Design review of a minibinder against a DUF6325 family protein

The target is a DUF6325 family protein from Actinomycetes, possibly a single domain of it.

Target sequence: MATTTYCGPIDVLVVSVSDPEHLRAGVGALLDRVTAGLIEILDVELIALGDDGGARRMPMDEVPAGGALAAFAGAETDILAPEDLDAIADALQPGDSALAVVYEERSMAAVVEEWTGAGARLLWSNAVEIDEIARQIEED

The starting binder, 74 residues long: GLRVIDLAIDEDGYIYIYASDGNIYIYSSKEFSKRFFGLMAKPPEDLTPEEKEMLQFLRQAFPIILYIRHKRRR

Here is the predicted structure of the unmutated complex.
């Protein structure tokens, strides 16, 4: 059996908040996209600036936002390296927290899997830069 | 604009970015993280044209780094 290895674009989204409770609705929206198969989460890290000046990971189930982040308990995978977390923490305002999400964009995965399962060959798959997209739209 | 052609990460975490201008750009893992997230943290209106170009280059590289880390963890 041939192994299909389609991998959509991988990217990172980092948001900062003064109160982790503010993350609640967005976490729900994120999980909806995971459930719909539109993205796959590869790493989720909640961090704050530590007393020693490096990043402090915050356990997802200990945040006082009513358990909104508990769905991500165990989703910490170390794809974001300690130096990434430290650099993110360095960008925070004092007292803020950051949620960093590494994800794979899978909105086209089902299409690719149907075509390749039917015998098509994936020749090329690549992300399009925003500037290139804007230039193409303007030319149309 | 400067494009990433290929990327390698050695056992010490050094990142080698092969670019469209024929150069190889080398970062330690810490240097890359600090530069990339430092630029990402600036409001777009605060970036100089040179910083915007650097950010665009590093934004191409970081997903590849994440992909390599993901595959190596398996």
């Amino acid at each position: 059996m041939a192994t299909t290895t389609y991998c959509g674009p991988i990217d990172v989204l980092v948001v900062s908040v003064s109160d982790p409770e503010h993350l609640r609705a967005g976490v729900g929206a994120l999980l909806d996209r995971v459930t719909a198969g539109l993205i796959e989460i590869l790493d989720v890290e909640l961090i704050a600036l530590g007393d020693d000046g490096g990043a402090r990971r915050m356990p997802m189930d200990e945040v006082p936002a009513g358990g909104a982040l508990a769905a991500f308990a165990g989703a910490e995978t170390d794809i974001l390296a300690p130096e990434d977390l430290d650099a993110i923490a360095d960008a925070l305002q004092p007292g803020d927290s950051a949620l960093a999400v590494v994800y794979e964009e899978r909105s086209m995965a089902a299409v690719v899997e149907e075509w390749t399962g039917a015998g098509a060959r994936l020749l090329w798959s690549n992300a399009v830069e925003i500037d290139e997209i804007a230039r193409q739209i303007e030319e149309d | 604009g400067l494009r990433v052609i290929d990327l390698a990460i050695d056992e010490d975490g050094y990142i080698y970015i092969y670019a469209s201008d024929g150069n190889i750009y080398i970062y330690s893992s810490k240097e890359f993280s600090k530069r990339f997230f430092g630029l990402m943290a600036k409001p777009p209106e605060d970036l100089t044209p040179e910083e915007k170009e650097m950010l665009q280059f590093l934004r191409q590289a970081f997903p590849i780094i994440l992909y390599i880390r993901h595959k190596r963890r398996r």

The site combines hydrophobic side chains, including I10, V12, L80, I88 and V102, with the acidic D78, E83 and D84. The binder's first helix lies against the stretch from E83 to I88, and its second covers I10, V12 and the loop around I79. All structures and binding effects described here are computed, and none has been measured.

Each step modifies the working design, meaning the best one so far. "Position" always refers to the binder, while residues written like D84 belong to the target unless marked as the binder's.

Step 1. The substitutions are A to V at position 8, in the first strand, and P to R at position 63 and R to K at position 73, in the second helix. The alanine has no stable contact, the proline grazes I10 and D11, and the arginine hydrogen-bonds to the D78 backbone. Predicted affinity after these changes: improved, and all three are carried forward. Binder R63 forms a salt bridge with D11 and a hydrogen bond to the I10 backbone, and binder R59 also pairs with D11. The new valine and lysine make no lasting contact. Replacing a helix-disrupting proline with a cation beside an aspartate is the likeliest benefit, though it is not tested alone.

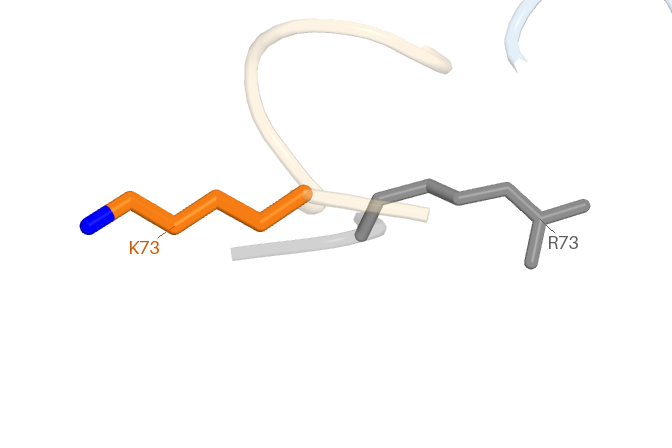
R to K at position 73, with no target residue near enough to draw; close-ups show old side chains in gray, new ones in orange and target residues in blue. Each close-up shows one of several predicted models, with close polar atoms joined by dashes; the text counts only contacts that most of the models share.

Step 2. This step changes F to Y at position 37, R to N at position 63 and K to P at position 71. The phenylalanine, in the first helix, rests against D84, A87 and I88, the arginine pairs with D11, and the lysine touches C7. Note: the combination is expected to weaken the complex greatly. Tyrosine keeps the same neighbors, but asparagine loses the salt bridge, proline leaves C7, and the binder shifts. The lost charge and a proline within the second helix are both plausible causes.

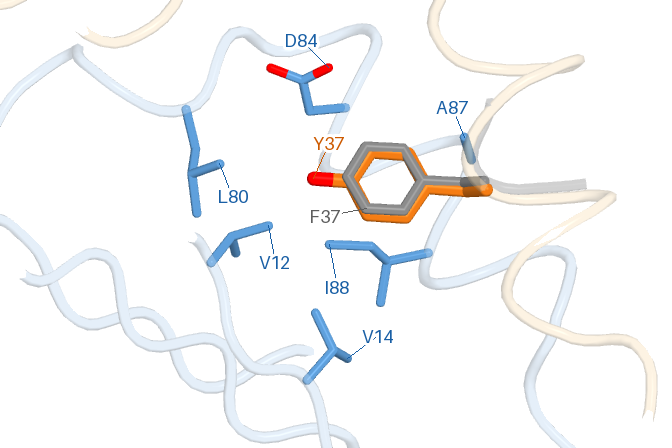
F to Y at position 37, beside target D84, A87 and I88.

Step 3. The substitutions are R to Q at position 59 and R to Y at position 63, where both arginines form salt bridges with D11. Against this target, the variant is predicted to be a worse binder than the working design. Glutamine only brushes D11, while tyrosine hydrogen-bonds to it and touches I130. Neutral side chains appear to be an incomplete replacement for positive charge beside this aspartate.

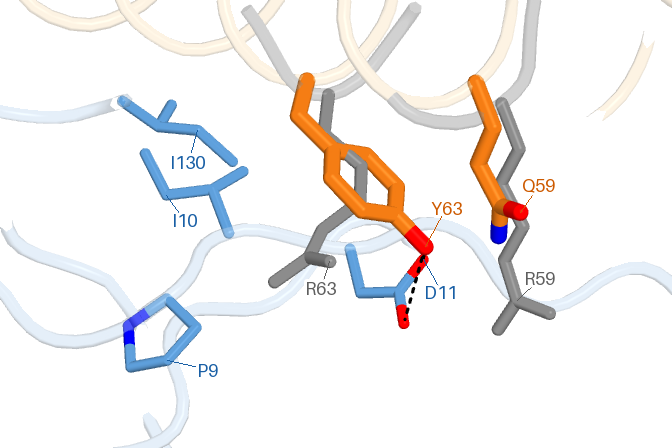
R to Y at position 63 and R to Q at position 59, with target P9, I10, D11 and I130.

Step 4. This step makes D to E at position 6, in the first strand, and S to Q at position 29, in the first helix. The aspartate grazes I133 and Q136, and the serine hydrogen-bonds to E83. Modelled affinity after the pair: improved, so both join the working design. Glutamate forms a salt bridge with R135, and glutamine touches E83 without the hydrogen bond. Binder L7 gains backbone hydrogen bonds to I133 and R135, and binder V8 settles against R135, although binder R59 releases D11. The longer acid may reach R135 more easily and help align the strand with the target, but the two substitutions are not separated.

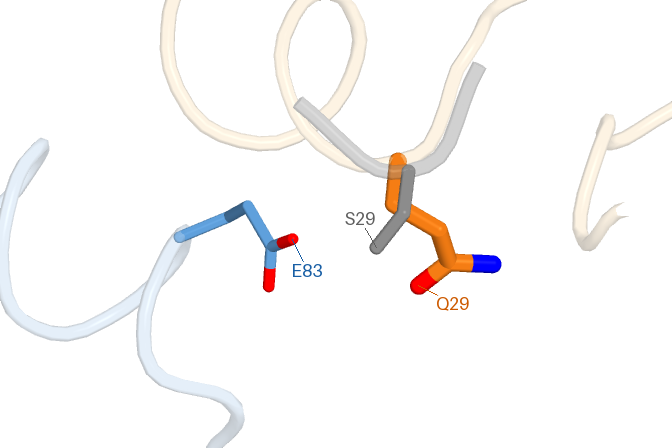
S to Q at position 29, next to target E83.

Step 5. The changes are I to V at position 5, D to E at position 10 and R to Q at position 69. The two strand residues lightly touch I133 and I137, respectively, while the second-helix arginine bonds to the I79 backbone and pairs with D84. Note: a much weaker complex is expected. Glutamine still touches I79 but makes neither polar interaction, and the new strand residues have no steady partners. The binder moves and position 7 loses its backbone bonds. Losing an arginine that ties two parts of the site together probably contributes.

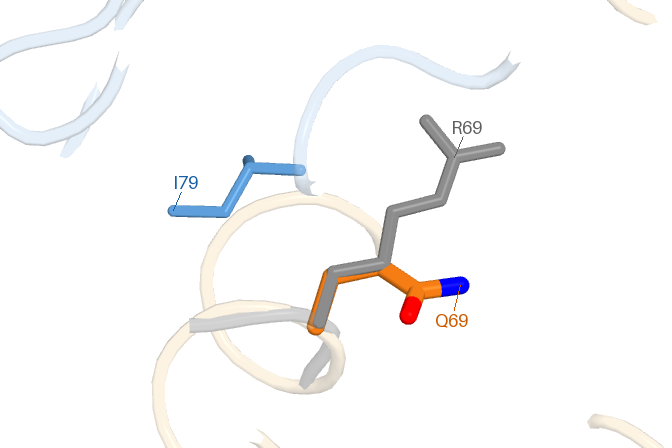
R to Q at position 69, next to target I79.

Step 6. The variant carries V to P at position 8, F to A at position 37 and K to V at position 71. The original valine lies against R135 and I137, the phenylalanine covers D84, A87 and I88, and the lysine by now has no stable partner. It is predicted to bind the target far less well than the working design. Alanine reaches only A87, the other two make no lasting contact, and the binder shifts, losing backbone bonds at positions 7 and 9. Proline probably distorts the strand, while alanine leaves hydrophobic surface uncovered.

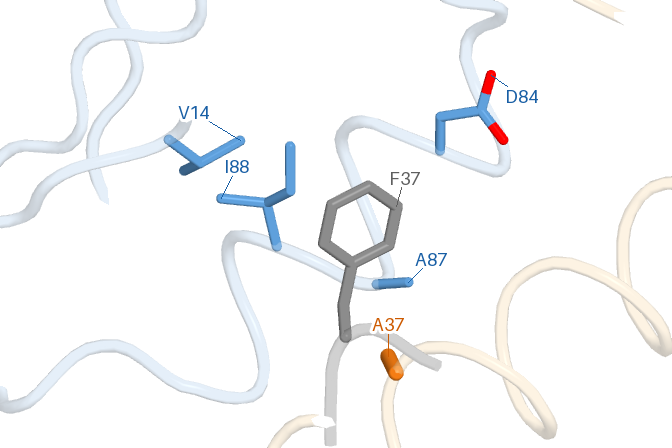
F to A at position 37, with target V14, D84, A87 and I88.

Step 7. The substitutions are V to F at position 8, R to Y at position 72 and K to V at position 73. The valine touches R135 and I137, the arginine Q136, and the lysine now D78 and I79. Computed affinity after these changes: reduced. Phenylalanine retains only I137, and both helix positions lose their contacts. The ring may fit the strand less neatly, and the helix end may prefer long, flexible cations near this acidic surface.

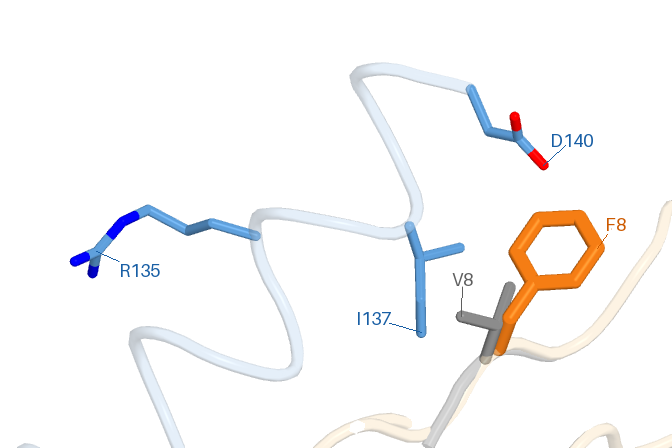
V to F at position 8, with target R135, I137 and D140.

Step 8. The second helix receives F to V at position 62, Y to N at position 67 and K to E at position 73. The phenylalanine contacts V12, L80 and D84, and the lysine D78 and I79. The tyrosine sits among C7, I10, A127 and I130 and hydrogen-bonds to D131. Note: these substitutions are expected to weaken the complex severely. No reliable binding arrangement emerges, so new contacts cannot be assigned. Removing two interface rings and placing an acid near D78 could each be costly.

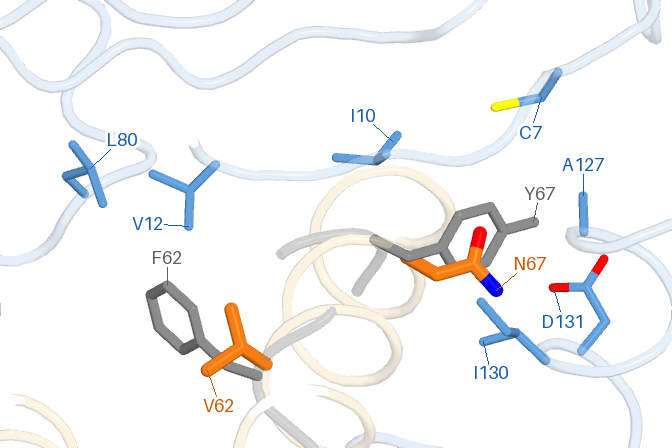
Y to N at position 67 and F to V at position 62, overlaid on the earlier pose with target C7, I10, V12, L80, I130 and D131.

Step 9. This step makes E to P at position 6, R to Y at position 63 and K to W at position 71. The glutamate pairs with R135 and the arginine with D11, while the lysine is unengaged. The variant is modelled as a far worse binder than the working design. Both salt bridges disappear, though tyrosine hydrogen-bonds to D11 and tryptophan reaches I137. The binder is displaced and position 7 loses its backbone bonds, suggesting that the added packing cannot offset a disturbed strand and lost charge pairs.

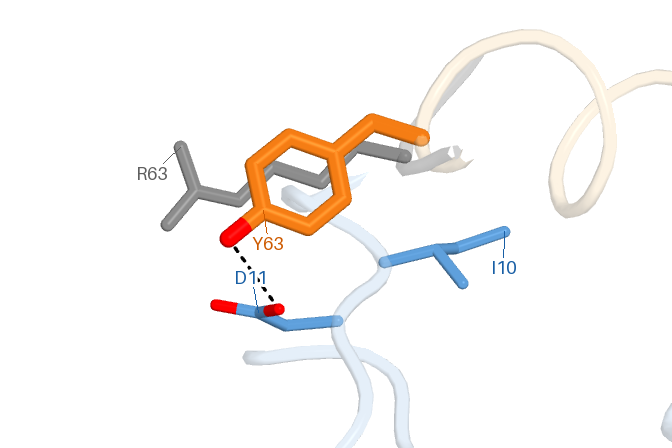
R to Y at position 63, beside target I10 and D11.

Step 10. The changes are I to T at position 9 and F to K at position 62. The isoleucine touches Q136 and makes backbone bonds to R135 and I137, and the phenylalanine rests on V12, L80 and D84. Predicted affinity after the pair: sharply reduced. Threonine holds none of those contacts, and lysine exchanges the ring's packing for a salt bridge with D84. That charge pair seems a poor trade for hydrophobic burial, although the loosened strand may matter as much.

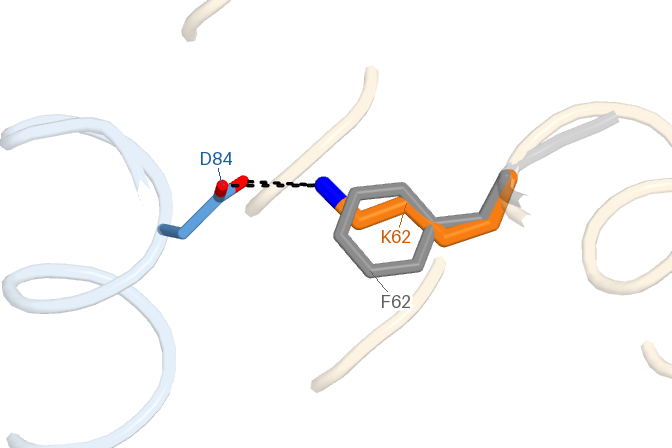
F to K at position 62, next to target D84.

Step 11. The variant has V to L at position 4, I to D at position 5 and F to Y at position 37. The first two, where a loop enters the strand, skim I133, and the phenylalanine meets D84, A87 and I88. Note: the complex is expected to be much weaker. All three positions keep their neighbors, so the contacts do not explain the result. Burying a hydroxyl or charging a hydrophobic strand position might carry a cost.

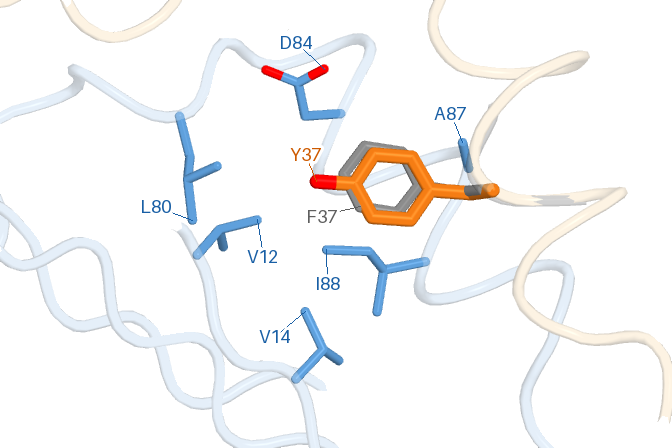
F to Y at position 37, among target V12, V14, L80, D84, A87 and I88.

Step 12. The substitutions are E to L at position 6, R to E at position 72 and K to R at position 73. The glutamate pairs with R135, the arginine touches Q136, and the lysine meets D78 and I79. For this target, the variant is predicted to be a much poorer binder than the working design. The new arginine gains a salt bridge to D78, but positions 6 and 72 disengage, and the shifted binder loses its backbone bonds at position 7. As in step 9, this fits a role for the glutamate in holding the strand, though the charge reversal could also contribute.

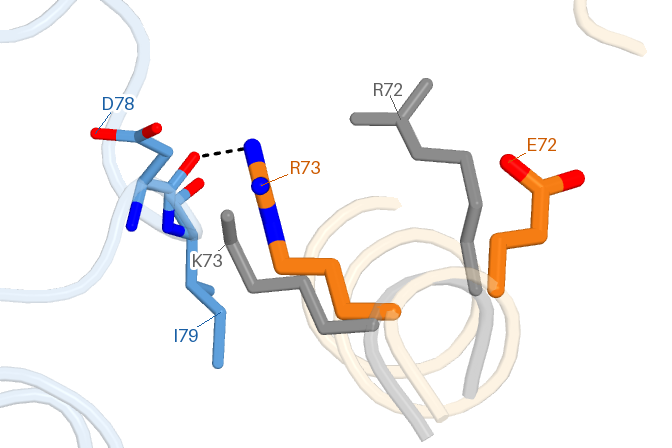
K to R at position 73 and R to E at position 72, with target D78 and I79.

Step 13. This step changes I to V at position 5 and L to K at position 66. The isoleucine grazes I133, while the second-helix leucine nestles among I10, D11, V12 and V102. Computed affinity after the pair: greatly reduced. Valine has no stable contact, and lysine engages the I79 backbone and D84 instead of the leucine's neighbors. The binder moves, again breaking the bonds at position 7. The mostly hydrophobic patch probably cannot accommodate a charge.

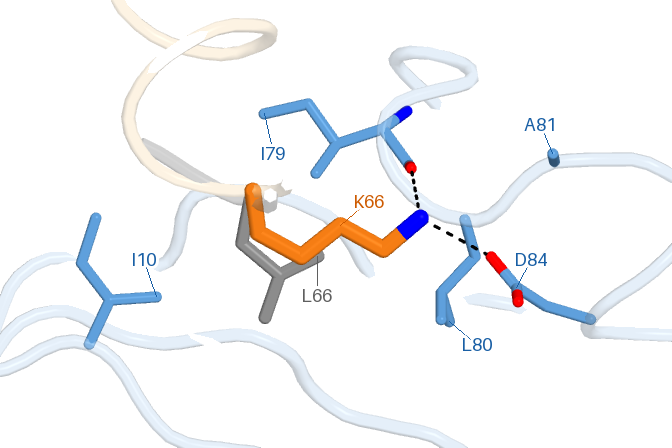
L to K at position 66, with target I10, I79, L80, A81 and D84.

Step 14. The changes are V to A at position 8, I to F at position 9 and S to N at position 33. The two strand residues engage R135 through I137, and the first-helix serine touches E83 and hydrogen-bonds to D84. Note: the set is expected to weaken the complex substantially. Alanine keeps its neighbors, and asparagine adds a bond to the E83 backbone. However, position 9 loses its backbone bond to R135, and binder L66 leaves I10 and D11. The larger side chains may keep the binder from seating closely.

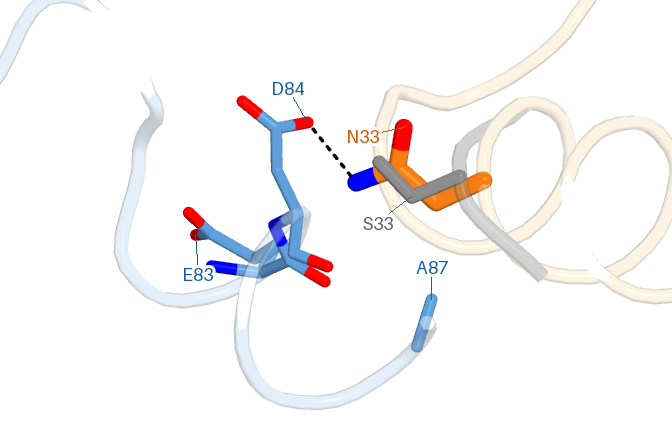
S to N at position 33, beside target E83, D84 and A87.

Step 15. The variant carries K to R at position 30, F to L at position 62 and Y to V at position 67. The lysine brushes E83, the phenylalanine covers V12, L80 and D84, and the tyrosine spans C7, I10, A127, I130 and D131. It is modelled as a far weaker binder than the working design. Arginine remains peripheral, leucine only skims V12, valine keeps just I10, and the binder shifts. As in step 8, smaller side chains seem unable to replace the two rings, whose separate contributions remain unresolved.

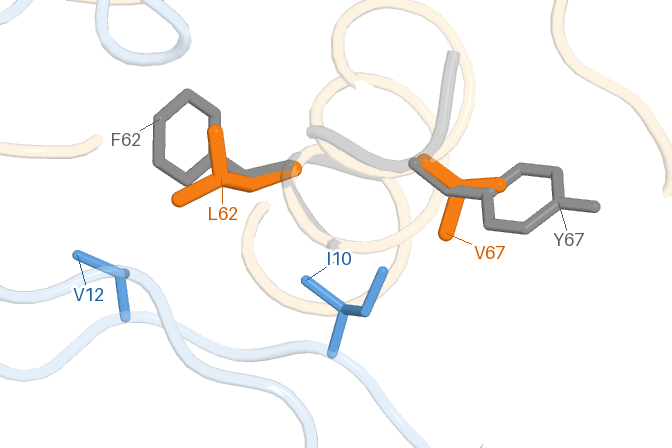
Y to V at position 67 and F to L at position 62, with target I10 and V12.

Step 16. The substitutions are D to L at position 10, E to Y at position 11 and H to L at position 70. The aspartate grazes I137, the loop glutamate touches E139, and the second-helix histidine rests on I10 and L42. Predicted affinity after these changes: reduced. Positions 10 and 11 lose contact, binder L70 keeps L42 but trades I10 for I79, and position 7 loses its backbone bonds. Looser strand pairing may account for the decline.

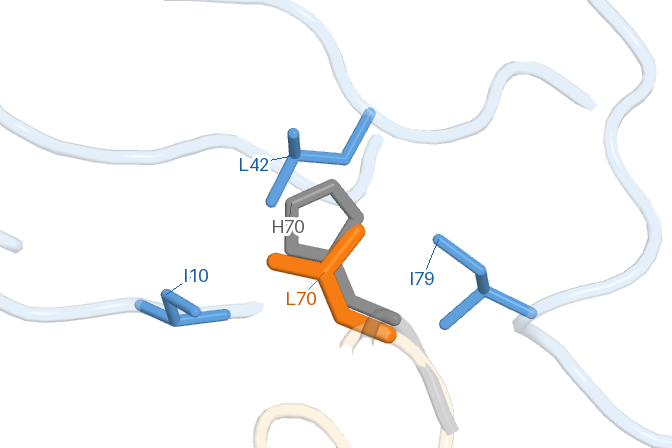
H to L at position 70, with target I10, L42 and I79.

The best design is the one from step 4, which is predicted to bind far better than the start and has a confidently modelled interface. It differs from the start at binder residues E6, V8, Q29, R63 and K73.

Final sequence: GLRVIELVIDEDGYIYIYASDGNIYIYSQKEFSKRFFGLMAKPPEDLTPEEKEMLQFLRQAFRIILYIRHKRKR

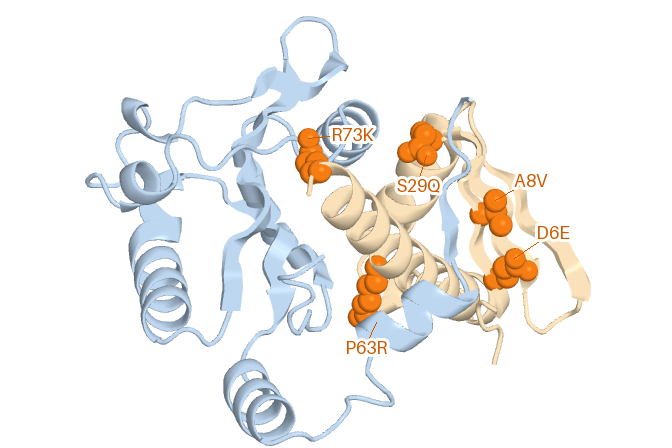
The final complex, with the target in pale blue, the binder in pale orange and side chains that differ from the start as orange spheres.

The predictions favor a binder that covers the hydrophobic center and pairs a strand with the target from I133 to I137. At the center they favor phenylalanine at positions 37 and 62, leucine at position 66, and tyrosine at position 67, which also bonds to D131. Around it they favor arginine at position 63 for D11 and at position 69 for D84 and the I79 backbone. The strand does best with glutamate at position 6 facing R135, and aliphatic residues at positions 7 to 9 with their backbone bonds intact.

Because every step combines substitutions, these preferences are inferences. The predictions argue against proline in the strand or second helix, smaller replacements for the central rings, lysine at positions 62 or 66, and neutral residues at positions 63 or 69. A new salt bridge or hydrogen bond does not appear to repay the loss of central packing and strand pairing.